# Tuning a nanobody against a GCN5-related N-acetyltransferase

A proline set in a helix offers its small, nonpolar ring at this site on a GCN5-related N-acetyltransferase. A phenylalanine and a glutamate lie nearby on the same helix, and neighboring strands and loops complete the surface.

Target sequence: MYISATKRLYFEELNTSDAPFILELMNTPHWLEHIGDRNIKTLEDAKNVITNTHLKSYREHGFGFYKLLLKSENLSPIGVCGLIKRPELDGVDIGFAFLPAYERQGLGSESALEIIKLAETKFNLKEVLAIVSPENSASIKLLEKLGLTYQKNVTPFSDGKELLLFSKTLKP

Starting nanobody: QLQLVESGGGLVQAGGSLRLSCTASGSLRYIGWFRQGPGKEREFVAVIILSTGSPYYVDSVKGRFTISRDNAKNTLYLQMNSLKSEDTAVYYCAAEQLFSRTGWYWGKGTRVTVSS

Folding the sequences together gives this model.
Amino acid sequence: MYISATKRLYFEELNTSDAPFILELMNTPHWLEHIGDRNIKTLEDAKNVITNTHLKSYREHGFGFYKLLLKSENLSPIGVCGLIKRPELDGVDIGFAFLPAYERQGLGSESALEIIKLAETKFNLKEVLAIVSPENSASIKLLEKLGLTYQKNVTPFSDGKELLLFSKTLKP
Amino acid sequence: QLQLVESGGGLVQAGGSLRLSCTASGSLRYIGWFRQGPGKEREFVAVIILSTGSPYYVDSVKGRFTISRDNAKNTLYLQMNSLKSEDTAVYYCAAEQLFSRTGWYWGKGTRVTVSS
């Protein structure tokens, strides 16, 4: 389902035929290092991620992660960007990840700016959060460029990994 | 124009083996096999992520089926060992094109029947 567009990107909902794309994305070195290994090793694992996380989020919240399609490559999928409601956080956070060939081309900021706009205008959120590994300096710089500010360190998951919590107020 | 032509289906006894093949040409992002059992929805079986060469399987076939590709012949294979009655299905070769909108292109399918 179409969601939005930017200069270079279309945003669409994921569906279960994207299982190979989810497998590819969740097993990139950057994902494994900075987001974490969720043990997504089979097509069924990826289909379950799509069904139990992403499709569920669209149904329950009206938002979720969106597949990013590059206009200059005939709408080829290149990554994801969107909003997440996690039980571990008191609020909705923004997330993004890209296939390696599409990193460091300004697509992160382009997609995240649009998602922040949708969070405010379409989804009527008053705040957006982000969690990021302290070692992920590129994502930290992106969050700061987007106007998110550091709030505190958190350990939201059972693995005990310490993450930085950022936030942005969307309306006065 | 992308064309996907499957072959190698047939009748086989439980515990037996079959090898499916599919000719496919062009610049592809993913190539693989789906199947549709009697009264069931079409489901993934195996896929190759062509950017890395990595194969991935559904749990029910892992360890029994092997997906491979001969790039020189533009041919995709599915080696099916230790076949079970639940593997009875029409098997479809499928691909997504590189530098193109998401969407699977499908072959006509080849029937595999596993008898007890």

Residues are numbered sequentially along each chain, without an antibody numbering scheme. The proline is target P20, and at the start binder Y30, F44, V47, I49 and W104 gather around it. The binder loop bearing F99, R101 and T102 reaches a second patch, formed by target E12, K67 and E73 through P77.

Each candidate is made from the running best, initially the starting nanobody, and compared with it. All structures and outcomes here are a model's predictions, and none has been checked in the laboratory.

## 1. Y30S+S100R

Binder Y30 rests against target P20 and F21 and hydrogen-bonds to E24, while binder S100 only skims target E73 through P77. What happens when the first shrinks to serine and the second grows to arginine?

Result: The candidate is predicted to bind far worse, with no reliable placement on the target. Serine may leave the proline uncovered, or arginine may crowd the second patch.

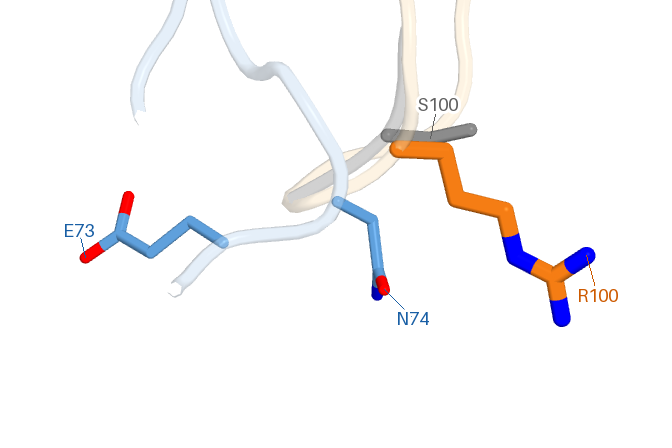
S100R overlaid on the earlier pose near target E73 and N74, with the old side chain gray, the new one orange and target residues blue. In every panel, a dashed line is a polar contact in that particular model; the text goes by what most predictions agree on, which may be fewer bonds.

## 2. I49R

Binder I49 lies against target P20 and E24. How does a positively charged arginine fare beside that glutamate?

Result: This change is computed to be highly unfavorable, and no dependable complex emerges. A long, charged side chain probably fits poorly where compact isoleucine meets the helix, even with an opposite charge nearby.

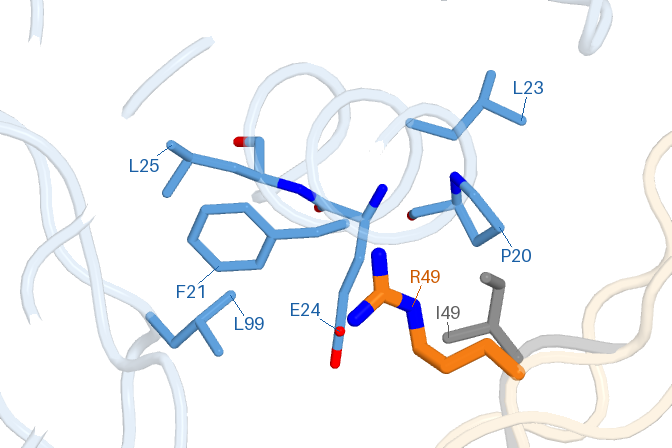
I49R overlaid on the earlier pose, with target P20, F21, L23 and E24.

## 3. T102S

Binder T102 hydrogen-bonds to target K67 and sits against both K67 and P77. What follows if serine keeps the hydroxyl but drops the methyl group?

Result: The nanobody is predicted to bind better, and T102S enters the running best. S102 merely grazes target D18 and P77. Binder V47 and I49 also lose touch with target P20, as does binder F44 with target S17. These contacts do not explain the gain.

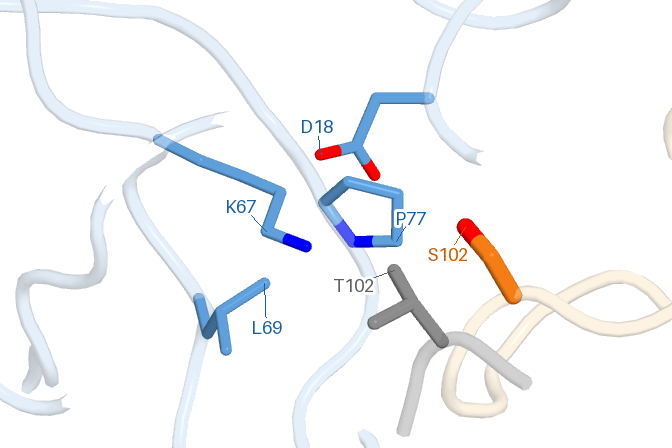
T102S among target D18, K67, L69 and P77.

## 4. E96W

Binder E96 has no lasting contact with the target. What does a large tryptophan do in its place?

Result: Here the change is computed to be unfavorable, and it is not kept. W96 only brushes target S17 and D18. Elsewhere, binder R29 gains a salt bridge to target E24, and binder R29 and Y57 gain hydrogen bonds to the target backbone. In this setting, the ring may add bulk without finding a surface to cover.

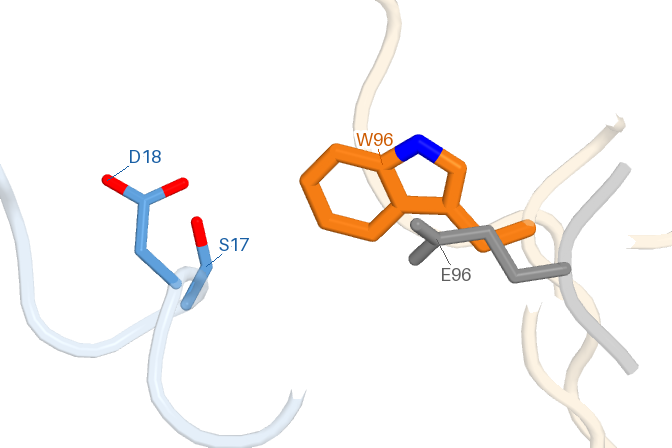
E96W beside target S17 and D18.

## 5. Y30W+R101T

Binder Y30 now touches target P20 and hydrogen-bonds to E24 and the F21 backbone. Binder R101 forms a salt bridge with target E12, leans on L75 and shares a backbone hydrogen bond with N74. How do tryptophan at 30 and threonine at 101 compare?

Result: Together they are computed to be strongly unfavorable, leaving the binding geometry uncertain. Threonine cannot replace the salt bridge, and tryptophan may be too wide for its spot, so either could be responsible.

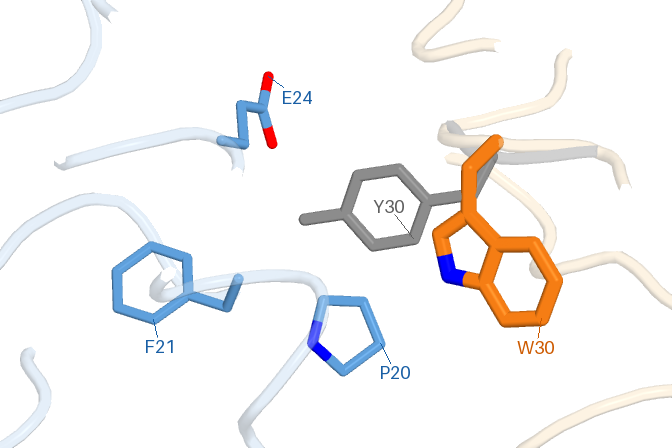
Y30W overlaid on the earlier pose, with target P20, F21 and E24.

## 6. F99Y+W104F

Binder F99 lies along target E73 and hydrogen-bonds through its backbone to N74, while binder W104 covers target P20. What comes of exchanging these aromatics for tyrosine and phenylalanine, respectively?

Result: This candidate is predicted to bind much worse and has no convincing docked arrangement. The smaller ring at 104 may cover the proline less well, though this pair alone cannot locate the cause.

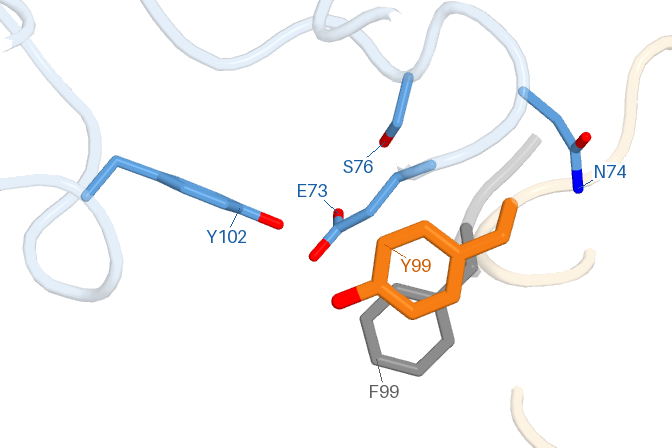
F99Y overlaid on the earlier pose, with target E73, N74, S76 and Y102.

## 7. Y56F

Binder Y56 nestles against target L23 and K41. What is the effect of removing its hydroxyl?

Result: Predicted binding is about the same, and the running best keeps tyrosine. F56 retains both contacts and also meets target N27, suggesting that the ring does the work and the hydroxyl adds little.

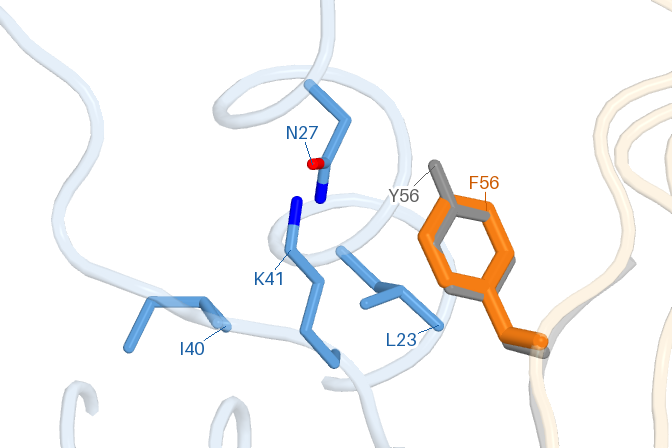
Y56F among target L23, N27, I40 and K41.

## 8. I49R

With T102S in place, binder I49 touches only target E24. How does arginine fare in this setting?

Result: Again the nanobody is predicted to bind far worse, and its position cannot be assigned with confidence. The repetition suggests that arginine's length or charge suits this spot poorly in either background.

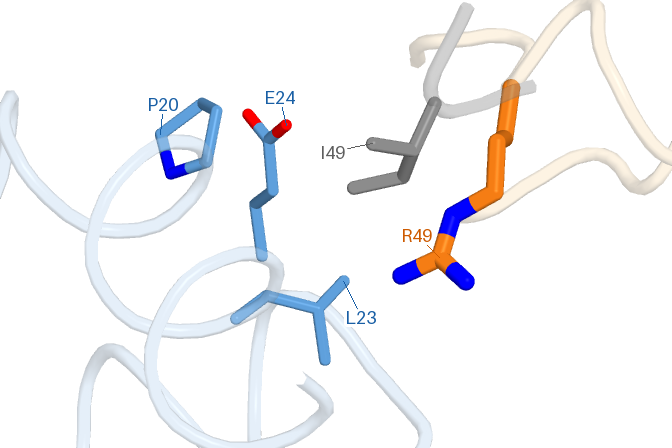
I49R near target P20, L23 and E24.

## 9. Y56D+S102L

Binder Y56 contacts target L23 and K41, and binder S102 lightly touches target D18 and P77. What if aspartate faces the lysine while leucine occupies position 102?

Result: The pair is computed to be very unfavorable, with no trustworthy pose to inspect. Aspartate gives up the ring's nonpolar surface and is costly to shield from water, while leucine may crowd the loop. Either could account for the loss.

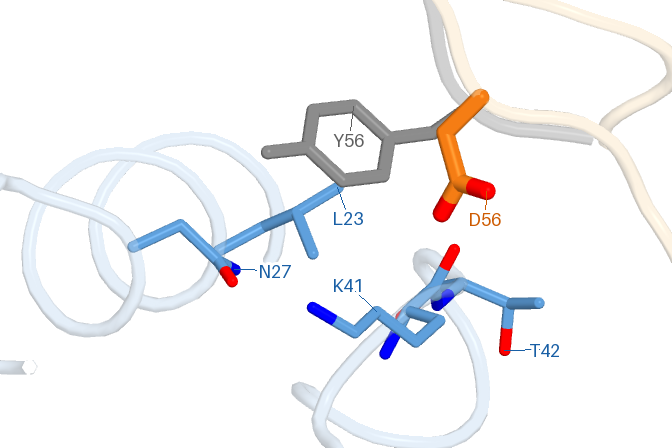
Y56D overlaid on the earlier pose, with target L23, N27, K41 and T42.

## 10. W104I

Binder W104 sits against target P20. How does isoleucine, also hydrophobic but smaller and branched, serve there?

Result: With this change alone, the candidate is predicted to bind far worse and finds no well-defined position. Proline rings often stack on aromatic faces, so tryptophan's broad, flat surface probably matters more than hydrophobicity alone.

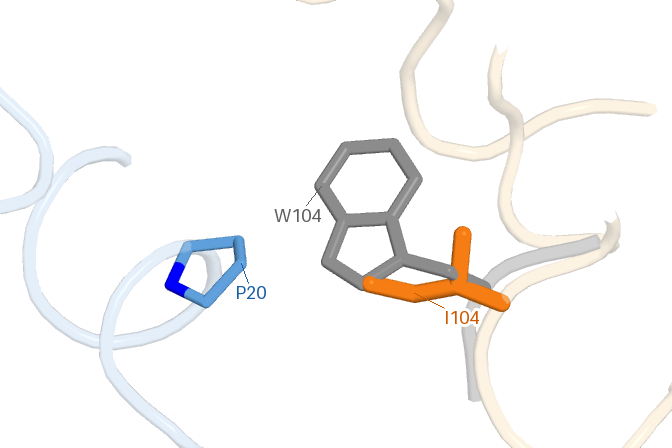
W104I overlaid on the earlier pose at target P20.

## 11. I31V+F99Y

Binder I31 makes no persistent target contact, while binder F99 meets target E73 and N74. What happens when the first loses a carbon and the second gains a hydroxyl?

Result: The combination is computed to be favorable, and both changes join the running best. V31 still lacks a steady partner and Y99 repeats the old contacts, so neither explains the gain or earns sole credit. The result does make W104F the likelier source of trouble in candidate 6.

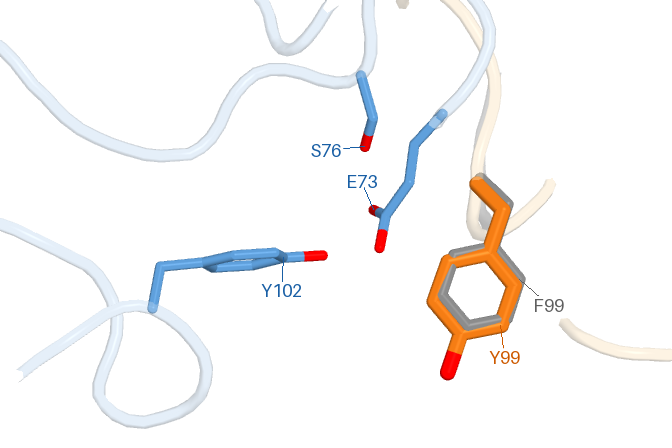
F99Y near target E73, S76 and Y102.

## 12. Y99N+S100G

Binder Y99 rests on target E73 and bonds through its backbone to N74, while binder S100 skims the same stretch. How does the loop respond to a smaller asparagine followed by a flexible glycine?

Result: The candidate is predicted to bind much worse. N99 scarcely reaches target E73, N74 and S76, although G100 makes backbone hydrogen bonds to target E73 and S76, and binder F44, V47 and Y57 regain contacts. Losing the ring, loosening the loop, or both may outweigh those additions.

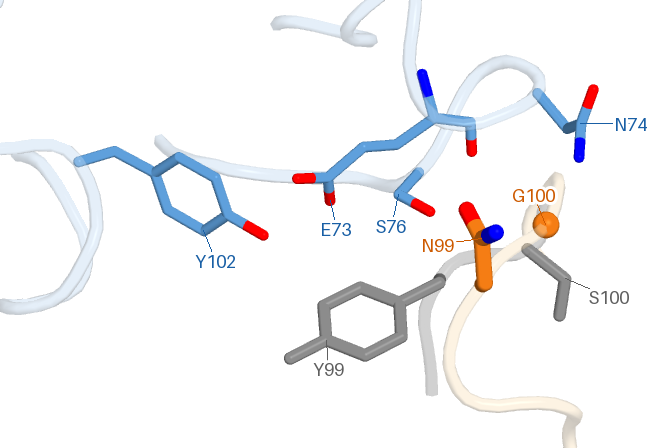
Y99N+S100G with target E73, N74, S76 and Y102.

## 13. Y30M+E96W+G103E

Binder Y30 touches target P20 and hydrogen-bonds to E24 and the F21 backbone, whereas binder E96 and G103 have no stable target partners. What do methionine at 30, tryptophan at 96 and glutamate at 103 do together?

Result: This nanobody is predicted to bind better and becomes the running best. M30 stays against target P20, W96 spreads over target P20, F21 and P77, and E103 makes no lasting contact. Binder R29 gains a salt bridge to target E24, and binder F34 meets target L43. Hydrogen bonds from binder S51 and R101 to target E24 and N74, respectively, disappear.

E96W alone is computed to be unfavorable, so context matters. Replacing rigid tyrosine with flexible methionine may let tryptophan reach the nonpolar patch, though a contribution from G103E cannot be excluded.

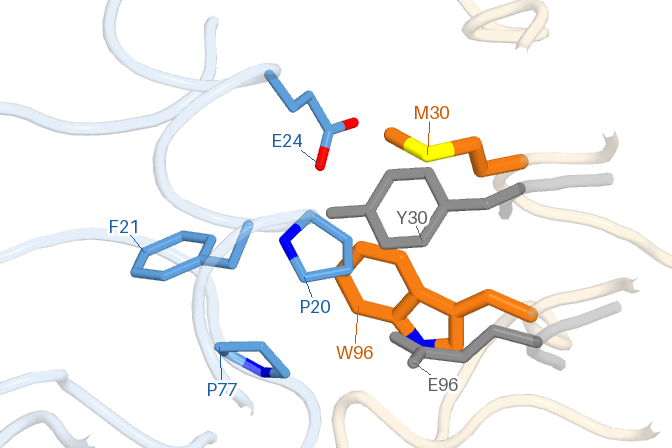
Y30M+E96W with target P20, F21, E24 and P77.

## 14. W96Y+Y99D+R101H

Binder W96 covers target P20, F21 and P77, and binder Y99 meets target E73 and N74. Binder R101 pairs with target E12 and touches L75, close to the like-charged K67. What follows from substituting tyrosine, aspartate and histidine, in that order?

Result: The trio is computed to be highly unfavorable, and the complex is too uncertain to read. Possible causes include less coverage of the proline, repulsion between aspartate and target E73, and loss of the salt bridge.

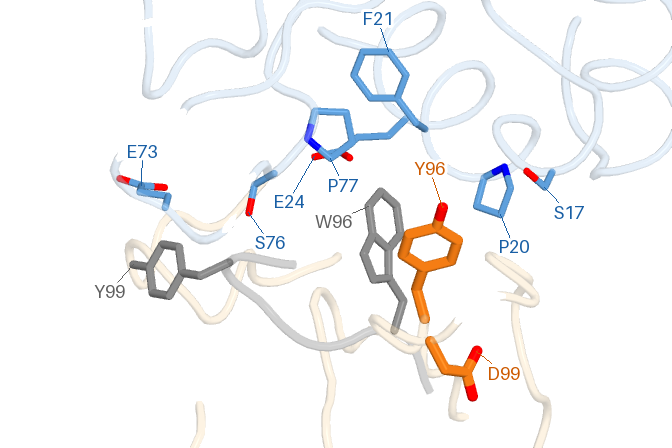
W96Y+Y99D overlaid on the earlier pose, with target P20, F21, E73 and P77.

## 15. Y56N+R101T

Binder Y56 now lies against target L23, N27 and K41, while binder R101 reaches target E12 and L75. How do shorter, neutral polar side chains perform at both positions?

Result: The candidate is predicted to bind far worse, without a settled pose. It removes both an aromatic surface and a charge partner, and either loss could matter. R101T also appears in candidate 5, but neither case isolates it.

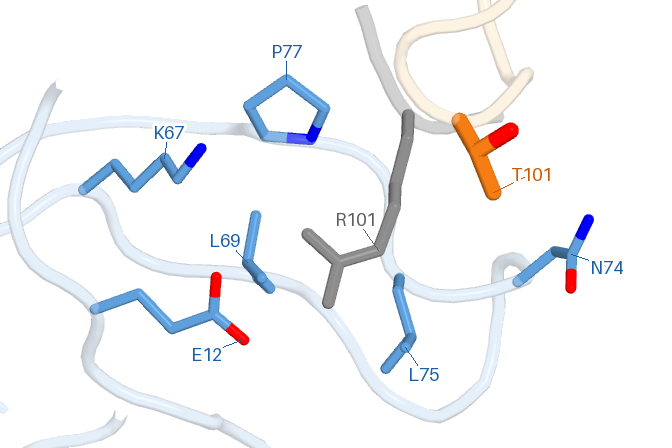
R101T overlaid on the earlier pose, with target E12, K67, N74 and L75.

## 16. Y99N+S100G

Binder Y99 still contacts target E73 and N74, and binder S100 still grazes that stretch. How do asparagine and glycine fare now that binder M30, W96 and E103 are present?

Result: Once more the pair is computed to be strongly unfavorable, this time with no credible placement. The rearranged contacts around the proline apparently cannot offset a lost ring or a looser loop.

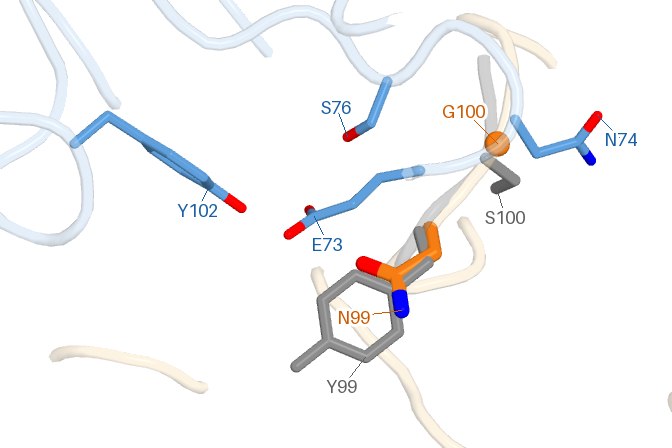
Y99N+S100G near target E73, N74, S76 and Y102.

## 17. Y56L

Binder Y56 spans target L23, N27 and K41. What happens when leucine offers a branched hydrocarbon in place of the ring?

Result: The leucine version is predicted to bind worse, so tyrosine stays. L56 reaches the same residues, while binder V58 gains contact with target T42 and binder D59 forms a salt bridge to target K41. Since phenylalanine is tolerated in candidate 7, a flat ring probably fits this surface more closely.

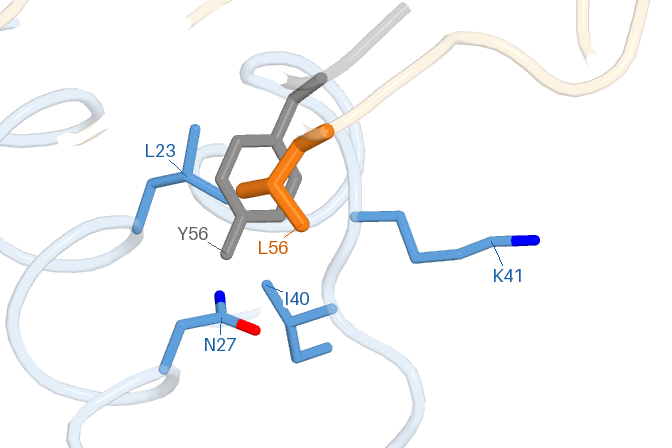
Y56L among target L23, N27, I40 and K41.

## What this target wants from a binder

The overall best is candidate 13, which carries Y30M+I31V+E96W+F99Y+T102S+G103E and is predicted to bind far better than the starting nanobody, with a confidently modelled interface.

Final sequence: QLQLVESGGGLVQAGGSLRLSCTASGSLRMVGWFRQGPGKEREFVAVIILSTGSPYYVDSVKGRFTISRDNAKNTLYLQMNSLKSEDTAVYYCAAWQLYSRSEWYWGKGTRVTVSS

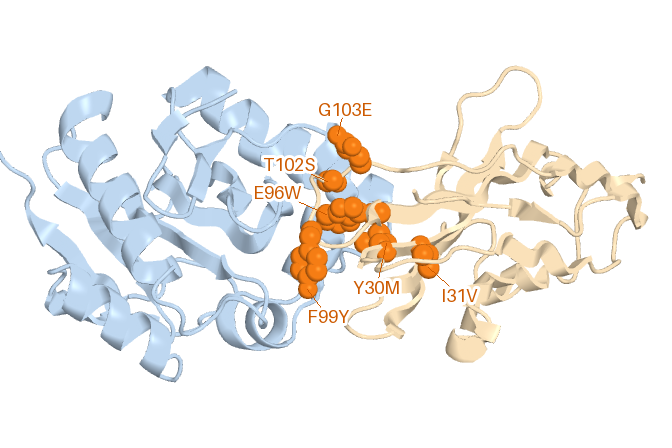
The whole final complex, with the target pale blue, the binder pale orange and side chains that differ from the start as orange spheres.

The predictions favor broad nonpolar cover around target P20. Binder W104 has the most direct support, and binder W96 extends the cover to target F21 and P77 when introduced with binder M30 and E103. Beside this patch, target E24 takes a salt bridge from binder R29 and contact from the compact binder I49. Target L23, N27 and K41 favor an aromatic ring at binder position 56, while binder F34 and F44 cover target L43.

At the second patch, the favored binder has an aromatic residue at 99 against target E73, arginine at 101 paired with target E12, and a small serine at 102, which ends up hydrogen-bonded to the backbone of target S17. The evidence for 99 and 101 comes only from combined changes.

The predictions argue against the binder changes I49R, W104I, Y56L and E96W on its own. They also disfavor combinations that put short polar residues at binder positions 30, 56, 99 or 101. Across these candidates, side-chain shape and fit with neighbors appear to be better guides than added hydrogen bonds or salt bridges.